The target is follicle cell protein 3C-1 from Anopheles, possibly a single domain of it.

Target sequence: MADLQRNSITNVPCTCAIFLTGQFNRFNRTEQPKGNPGIQLELMQHFPCTTSGNKQCSNKCLDAIVKHLPNSQNVICATIDRDCFRERAYLFYQNCTPRWVNSNISAGKEFCCQNDEPMRCNLMAELIRQSLRETTATNTTDTSSEQDISVER

Starting minibinder: PPDRVRLRQDVRTKQIIVVDGDIRLRLRLPEKVRERLRAALRPEPVVTPDGEFTELRMQDGRLPTRAEAAAVIAEAAQ

Predicted complex (target, then binder):
Amino acid sequence: MADLQRNSITNVPCTCAIFLTGQFNRFNRTEQPKGNPGIQLELMQHFPCTTSGNKQCSNKCLDAIVKHLPNSQNVICATIDRDCFRERAYLFYQNCTPRWVNSNISAGKEFCCQNDEPMRCNLMAELIRQSLRETTATNTTDTSSEQDISVER
Amino acid sequence: PPDRVRLRQDVRTKQIIVVDGDIRLRLRLPEKVRERLRAALRPEPVVTPDGEFTELRMQDGRLPTRAEAAAVIAEAAQ
Repeated sequence: MADLQRNSITNVPCTCAIFLTGQFNRFNRTEQPKGNPGIQLELMQHFPCTTSGNKQCSNKCLDAIVKHLPNSQNVICATIDRDCFRERAYLFYQNCTPRWVNSNISAGKEFCCQNDEPMRCNLMAELIRQSLRETTATNTTDTSSEQDISVER
Repeated sequence: PPDRVRLRQDVRTKQIIVVDGDIRLRLRLPEKVRERLRAALRPEPVVTPDGEFTELRMQDGRLPTRAEAAAVIAEAAQ
């Protein structure tokens, strides 16, 4: 009995990750996140394999990220290896088992990444709107081209 | 100095270790970020009981502050 519990305690050390909302299903908690996390770090420390230990790991993860990786958008965009538009960052942790647990702690900031670099979300939104406008414009420009000669402004 | 940290790259695993007093953090960063960190900082070999590392110091040889270390990591990720 004690040996089995001791083996459980020595499993995966407290590990932290940031996943963006495009990488996981917020409504299906059994589904693991996909792709590269934006941030991953291991606290070289073990916590008990209990609800209290999980809480300690989660709190330590938040403290470590805030203290050592402020202004993290550069690291996040460089690491996730995809574009993203208006996604929020969520803190996940592993403690004892190699499965990610969503802490439900999220930054209020939305993240936009293009070509591995952060981009202002308002700029990215405008580029998307321009692309849609051009698609719509190819469907409607036929009527305006015939009238340009006959209308002087 | 209590606001100084040690940035080290594990020679075997290539992972970045932040040593902040009694706290050790193992960071997983992309290879391109790690290359830029090594280019931006002054490498120094260090051997400890825990293994062999390349310690990354400011160009003048001093240890970075916590704020300086965070800034260099963010810049390397651009």

All structures and binding changes here are computed predictions of each variant's interface, not measurements.

The first design makes the swap R26H in the binder's third strand, where R26 forms a backbone hydrogen bond with target E42. The predicted effect on binding, judged against the starting sequence, is a reduction. H26 rests against E42 without that bond, and binder R28 loses its backbone bond to target Q40. Weaker pairing between the binder and target strands is the likely cause.

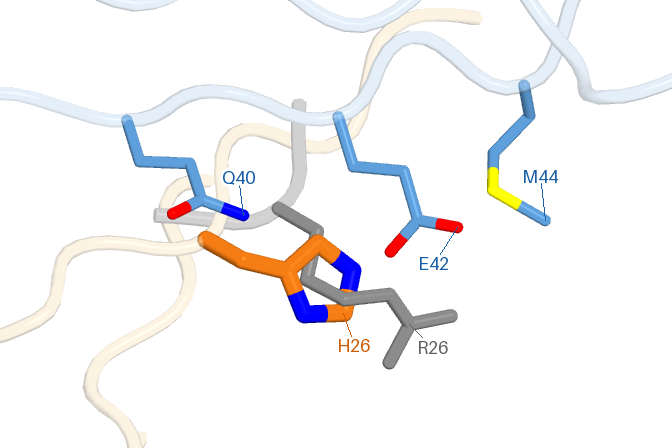
R26H beside target Q40, E42 and M44, with the old side chain in gray, the new one in orange and target residues in blue. Dashes in these pictures mark polar contacts in a single prediction; some don't hold up in repeat predictions, and the text doesn't count them.

D20E lengthens a second-strand residue that lies against target H68 and hydrogen-bonds to it. Following this swap, the binder is expected to bind less tightly. E20 keeps the hydrogen bond but not the close fit, and the backbone bonds to target E42 and Q40 disappear. The shorter aspartate seems better matched to this gap.

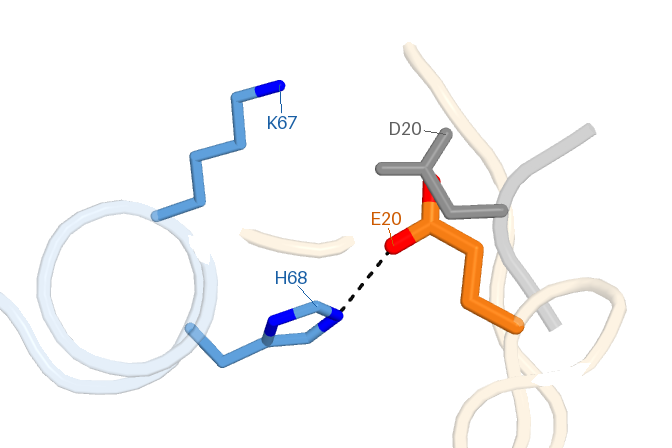
D20E with target K67 and H68.

The next design combines L25W and R26I. Binder L25 sits against target L43 and H68, while R26 pairs with the backbone of target E42. This variant's predicted affinity sinks below that of the parent sequence, the best design so far. W25 reaches target I39, L41, I65, H68 and L69, but the binder shifts: I26 now pairs with target Q40, and binder R24 with E42. The strand has slipped out of its original register, perhaps to accommodate the bulky tryptophan.

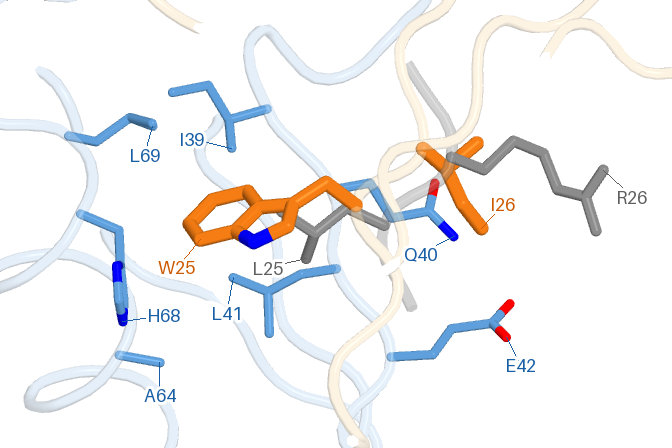
L25W and R26I, with the old binder laid onto the new pose, near target I39, Q40, L41, E42, A64, H68 and L69.

R26V comes with A74L, which replaces a second-helix alanine whose backbone hydrogen-bonds to target N74. The computed effect on binding is a large reduction. V26 keeps the backbone bond to target E42 and touches M44, while L74 lies against target S72 and loses the N74 bond. Leucine may be too large there, though either swap could be responsible.

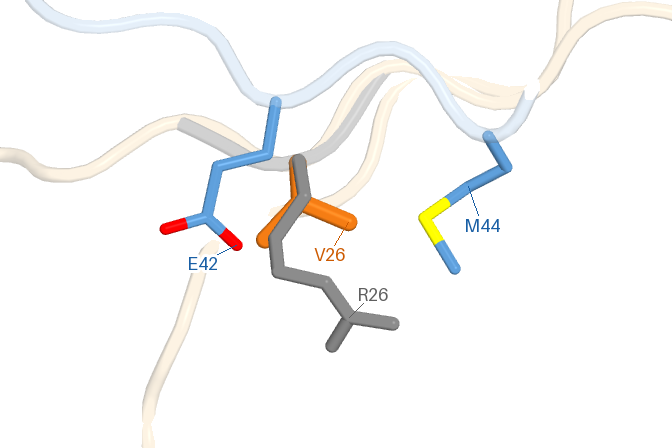
R26V with target E42 and M44.

V72A and Q78R alter the binder's far end. V72, in the second helix, has no lasting contact with the target, and the terminal Q78 leans on target N74. Following these swaps, the binder is predicted to bind more tightly, and this design becomes the parent sequence. A72 also stays clear of the target and R78 only grazes N74, so the contacts do not explain the gain, and neither swap can be credited alone.

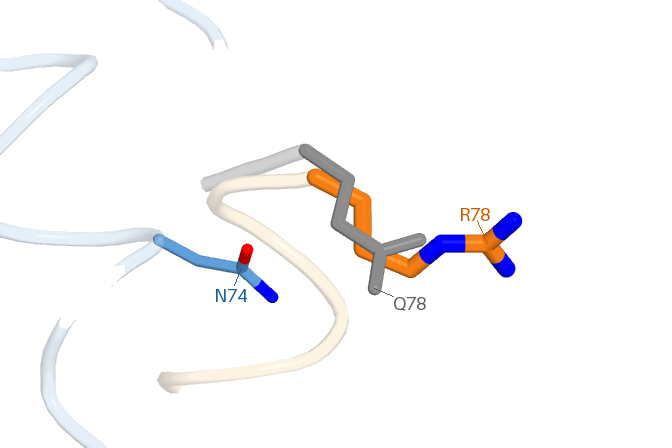
Q78R with target N74.

L25R and L27M replace a pair of third-strand leucines. In the parent sequence, L25 touches target L43, A64 and H68, and L27 touches target L41 and L69. The variant's modelled affinity falls below the parent's. R25 meets target L41, M27 moves to target V75, the strand slips, and binder D20 lets go of H68. A charged side chain probably suits this largely hydrophobic patch poorly, although methionine may contribute.

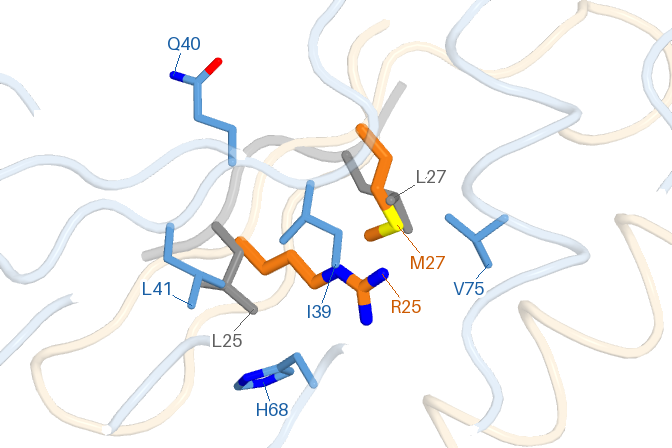
L25R and L27M, with the old binder laid onto the new pose, near target I39, Q40, L41, H68 and V75.

K32R changes a first-helix lysine that forms a salt bridge with target D116. The predicted effect is a reduction in binding. R32 keeps the charge but only brushes D116, and the backbone bond from binder R28 to target Q40 is lost. The shape of the side chain apparently matters as well as its charge.

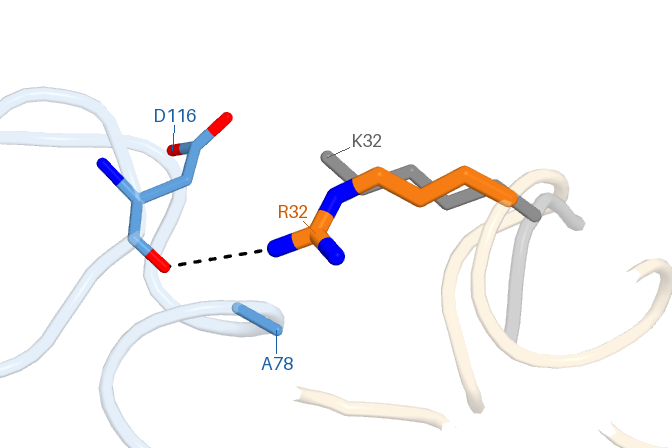
K32R with target A78 and D116.

L25I is paired with I73F. Binder L25 lies on target L43, A64 and H68, while I73, in the second helix, lightly touches target L69 and V75. With these swaps, the binder is expected to bind about as tightly as the parent sequence, which stays in place. I25 contacts target L41 and H68, and F73 settles against L69. Both positions remain hydrophobic, which may be why the pair is tolerated.

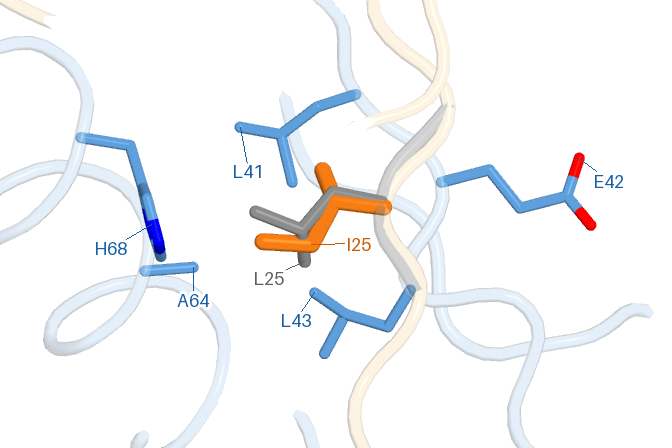
L25I with target L41, E42, L43, A64 and H68.

V18S alters a second-strand valine that just reaches target H68. The variant's predicted affinity drops far below the parent's. S18 makes no persistent contact, and the binder shifts so that R24, instead of R26, pairs with target E42. Despite its faint contact, the valine may help hold the binder's sheet in position in a way that a small polar residue cannot.

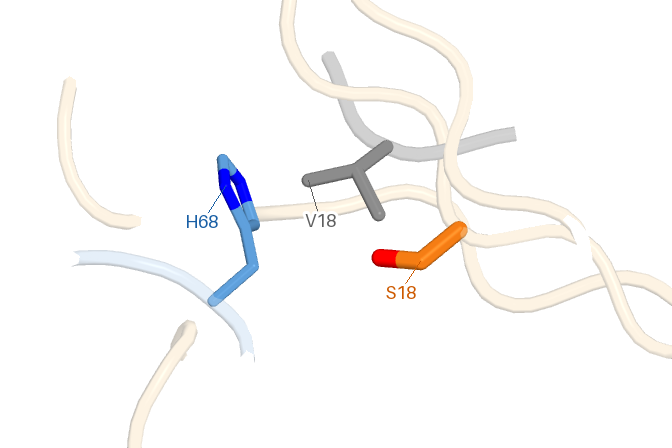
V18S with target H68.

R24Q and I73E come together. Binder R24 rests on target M44, and I73 skims target L69 and V75. The computed effect on binding is a steep reduction. Q24 still touches M44 and E73 brushes target H68, L69 and V75, but binder L27 loses L69 and R26 loses M44. A carboxylate beside hydrophobic residues is a plausible cause, though R24Q may share the cost.

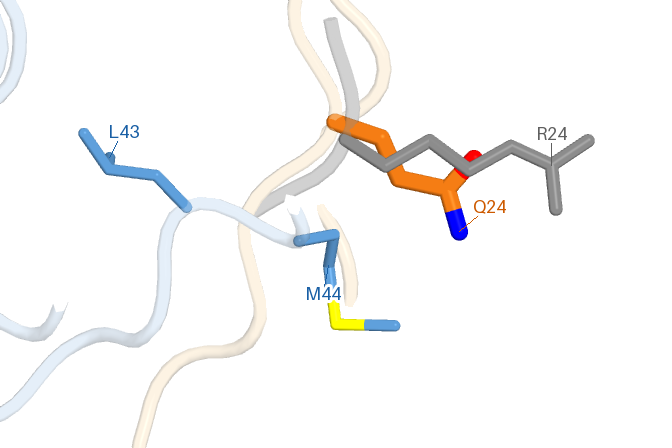
R24Q with target L43 and M44.

L29K changes a binder loop residue in light contact with target V75, and A70V a second-helix residue that sits against target P70. Following these swaps, the binder is predicted to bind much less tightly. K29 has no stable contact, V70 meets target H68 instead of P70, and the strand slips again. Either the new charge or the added bulk could displace the binder.

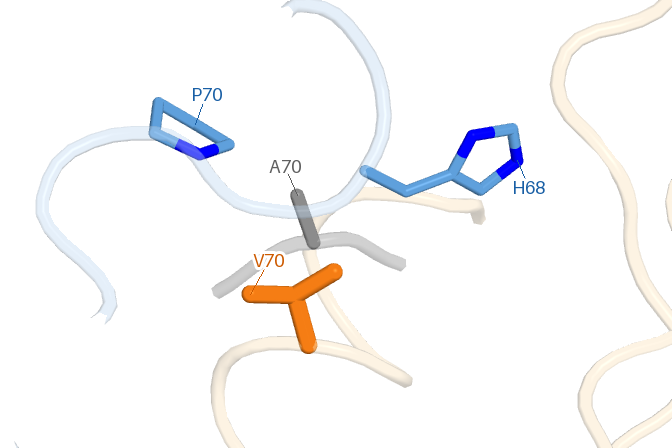
A70V with target H68 and P70.

I73G removes the binder side chain that grazes target L69 and V75. This variant's modelled affinity sinks far below the parent's. No reliable bound arrangement emerges, so its contacts cannot be read. Glycine removes hydrophobic bulk and tends to loosen helices, so I73 may support the binder's fold as well as the interface.

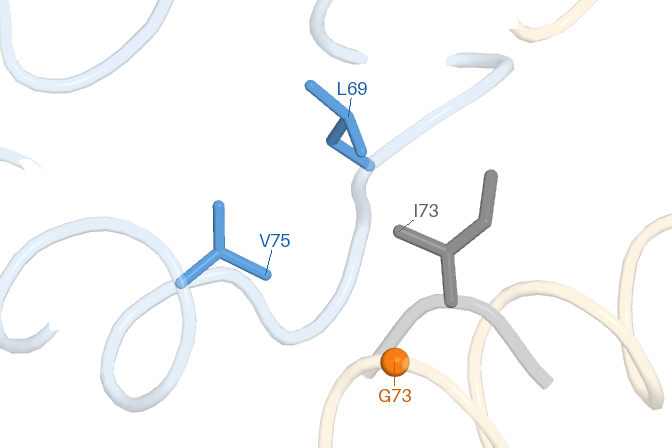
I73G with target L69 and V75.

V18I adds a carbon to the binder valine at the edge of target H68. The predicted effect on binding is an improvement, and this design becomes the parent sequence. I18 now sits firmly against H68, and binder L25 gains contact with target L41. The larger hydrophobic side chain probably fills space that valine leaves open, consistent with the loss seen for serine.

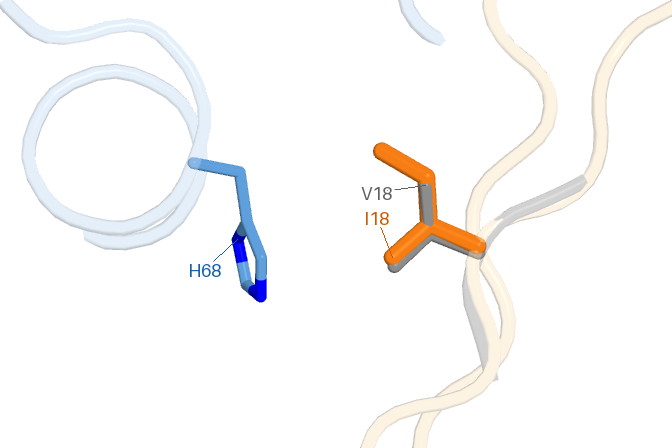
V18I with target H68.

The next design combines I18V, at the contact with target H68, and F53Y, at a fifth-strand position with no regular target contact. Following these swaps, the binder is expected to bind less tightly. V18 again only skims H68, binder L25 loses target A64, and Y53 stays off the target. Undoing the earlier gain at position 18 could account for this, leaving the role of F53Y unclear.

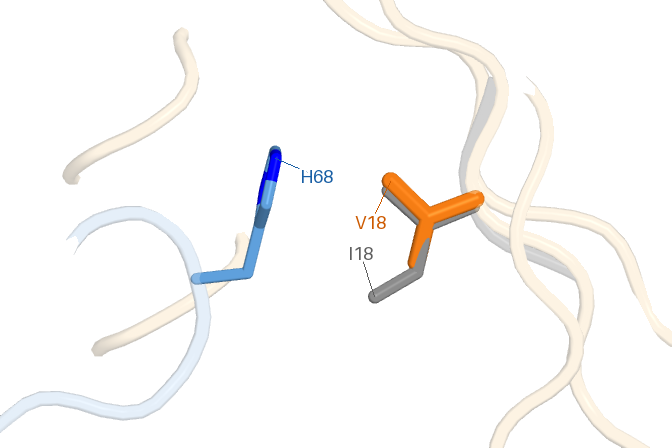
I18V with target H68.

R24N and L29M replace the binder residues that rest on target M44 and brush target V75, respectively. The variant's predicted affinity falls far below the parent's. N24 keeps the M44 contact and M29 lies closer against V75, but binder R26 loses both its contact with M44 and the salt bridge it makes to target E42 in the parent. That disruption may explain the drop, but it cannot be assigned to either swap.

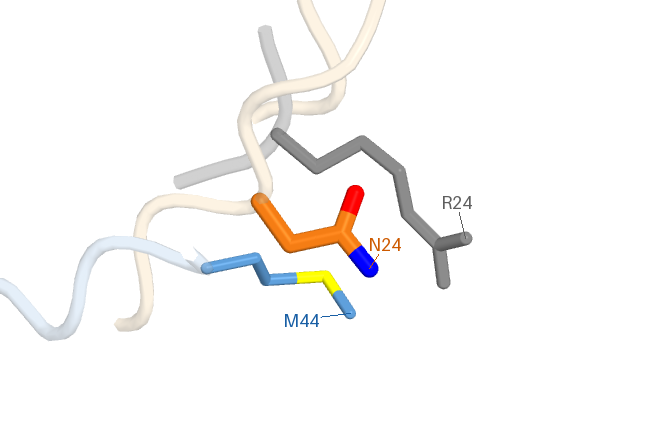
R24N with target M44.

R66L is combined with I73G in the binder's second helix. R66 lies along target K67 and H68, and I73 lightly touches target L69 and V75. The computed effect on binding is a large reduction. L66 retains only H68 and G73 has no lasting contact, although binder D20 gains a salt bridge to K67. Since I73G alone was very costly in an earlier parent, this says little about R66L.

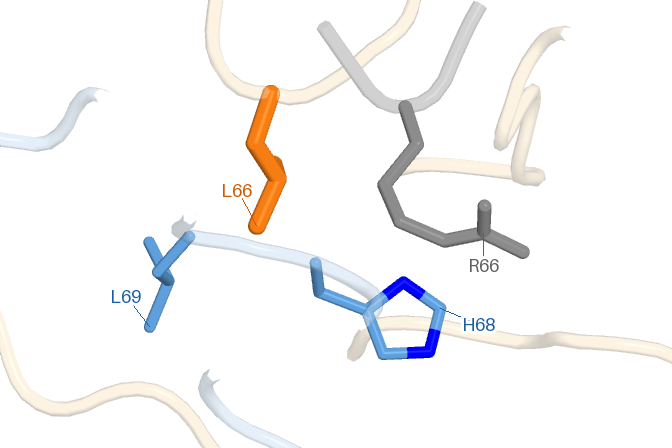
R66L, with the old binder laid onto the new pose, near target H68 and L69.

The best design overall carries V18I, V72A and Q78R, and is predicted to bind far better than the starting sequence, with a confidently modelled interface.

Final minibinder: PPDRVRLRQDVRTKQIIIVDGDIRLRLRLPEKVRERLRAALRPEPVVTPDGEFTELRMQDGRLPTRAEAAAAIAEAAR

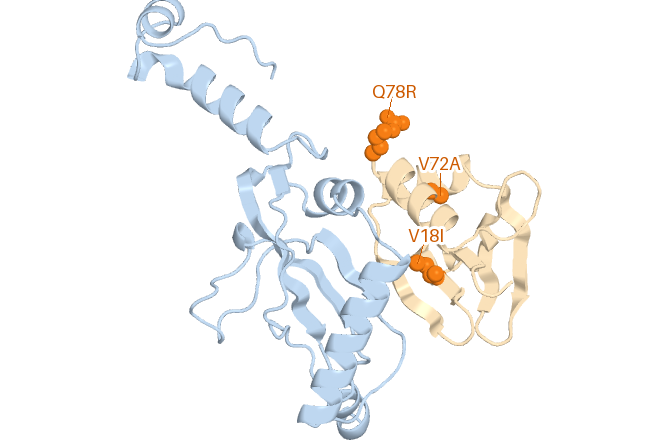
The final complex, with the target in pale blue, the binder in pale orange and side chains that differ from the start as orange spheres.

The predictions favor a binder whose third strand pairs in register with the target, R26 with E42 and R28 with Q40. Arginine is preferred to histidine at binder position 26, where it can also form a salt bridge with E42. Hydrophobic residues of moderate size at binder positions 25 and 27 cover target L41, L43, A64 and L69. Target H68 is best met by isoleucine at binder position 18 and the short aspartate at 20, with R66 alongside. Lysine is favored over arginine at 32, near target D116.

On the binder's second helix, the predictions favor a large hydrophobic residue at 73. With less certainty, since they were only changed in pairs, they also favor keeping alanines at 70 and 74, facing target P70 and N74, along with R24 and L29. The swaps to avoid are serine at 18, glycine at 73 and, probably, charges in the hydrophobic patch or bulk that pushes the strand out of register.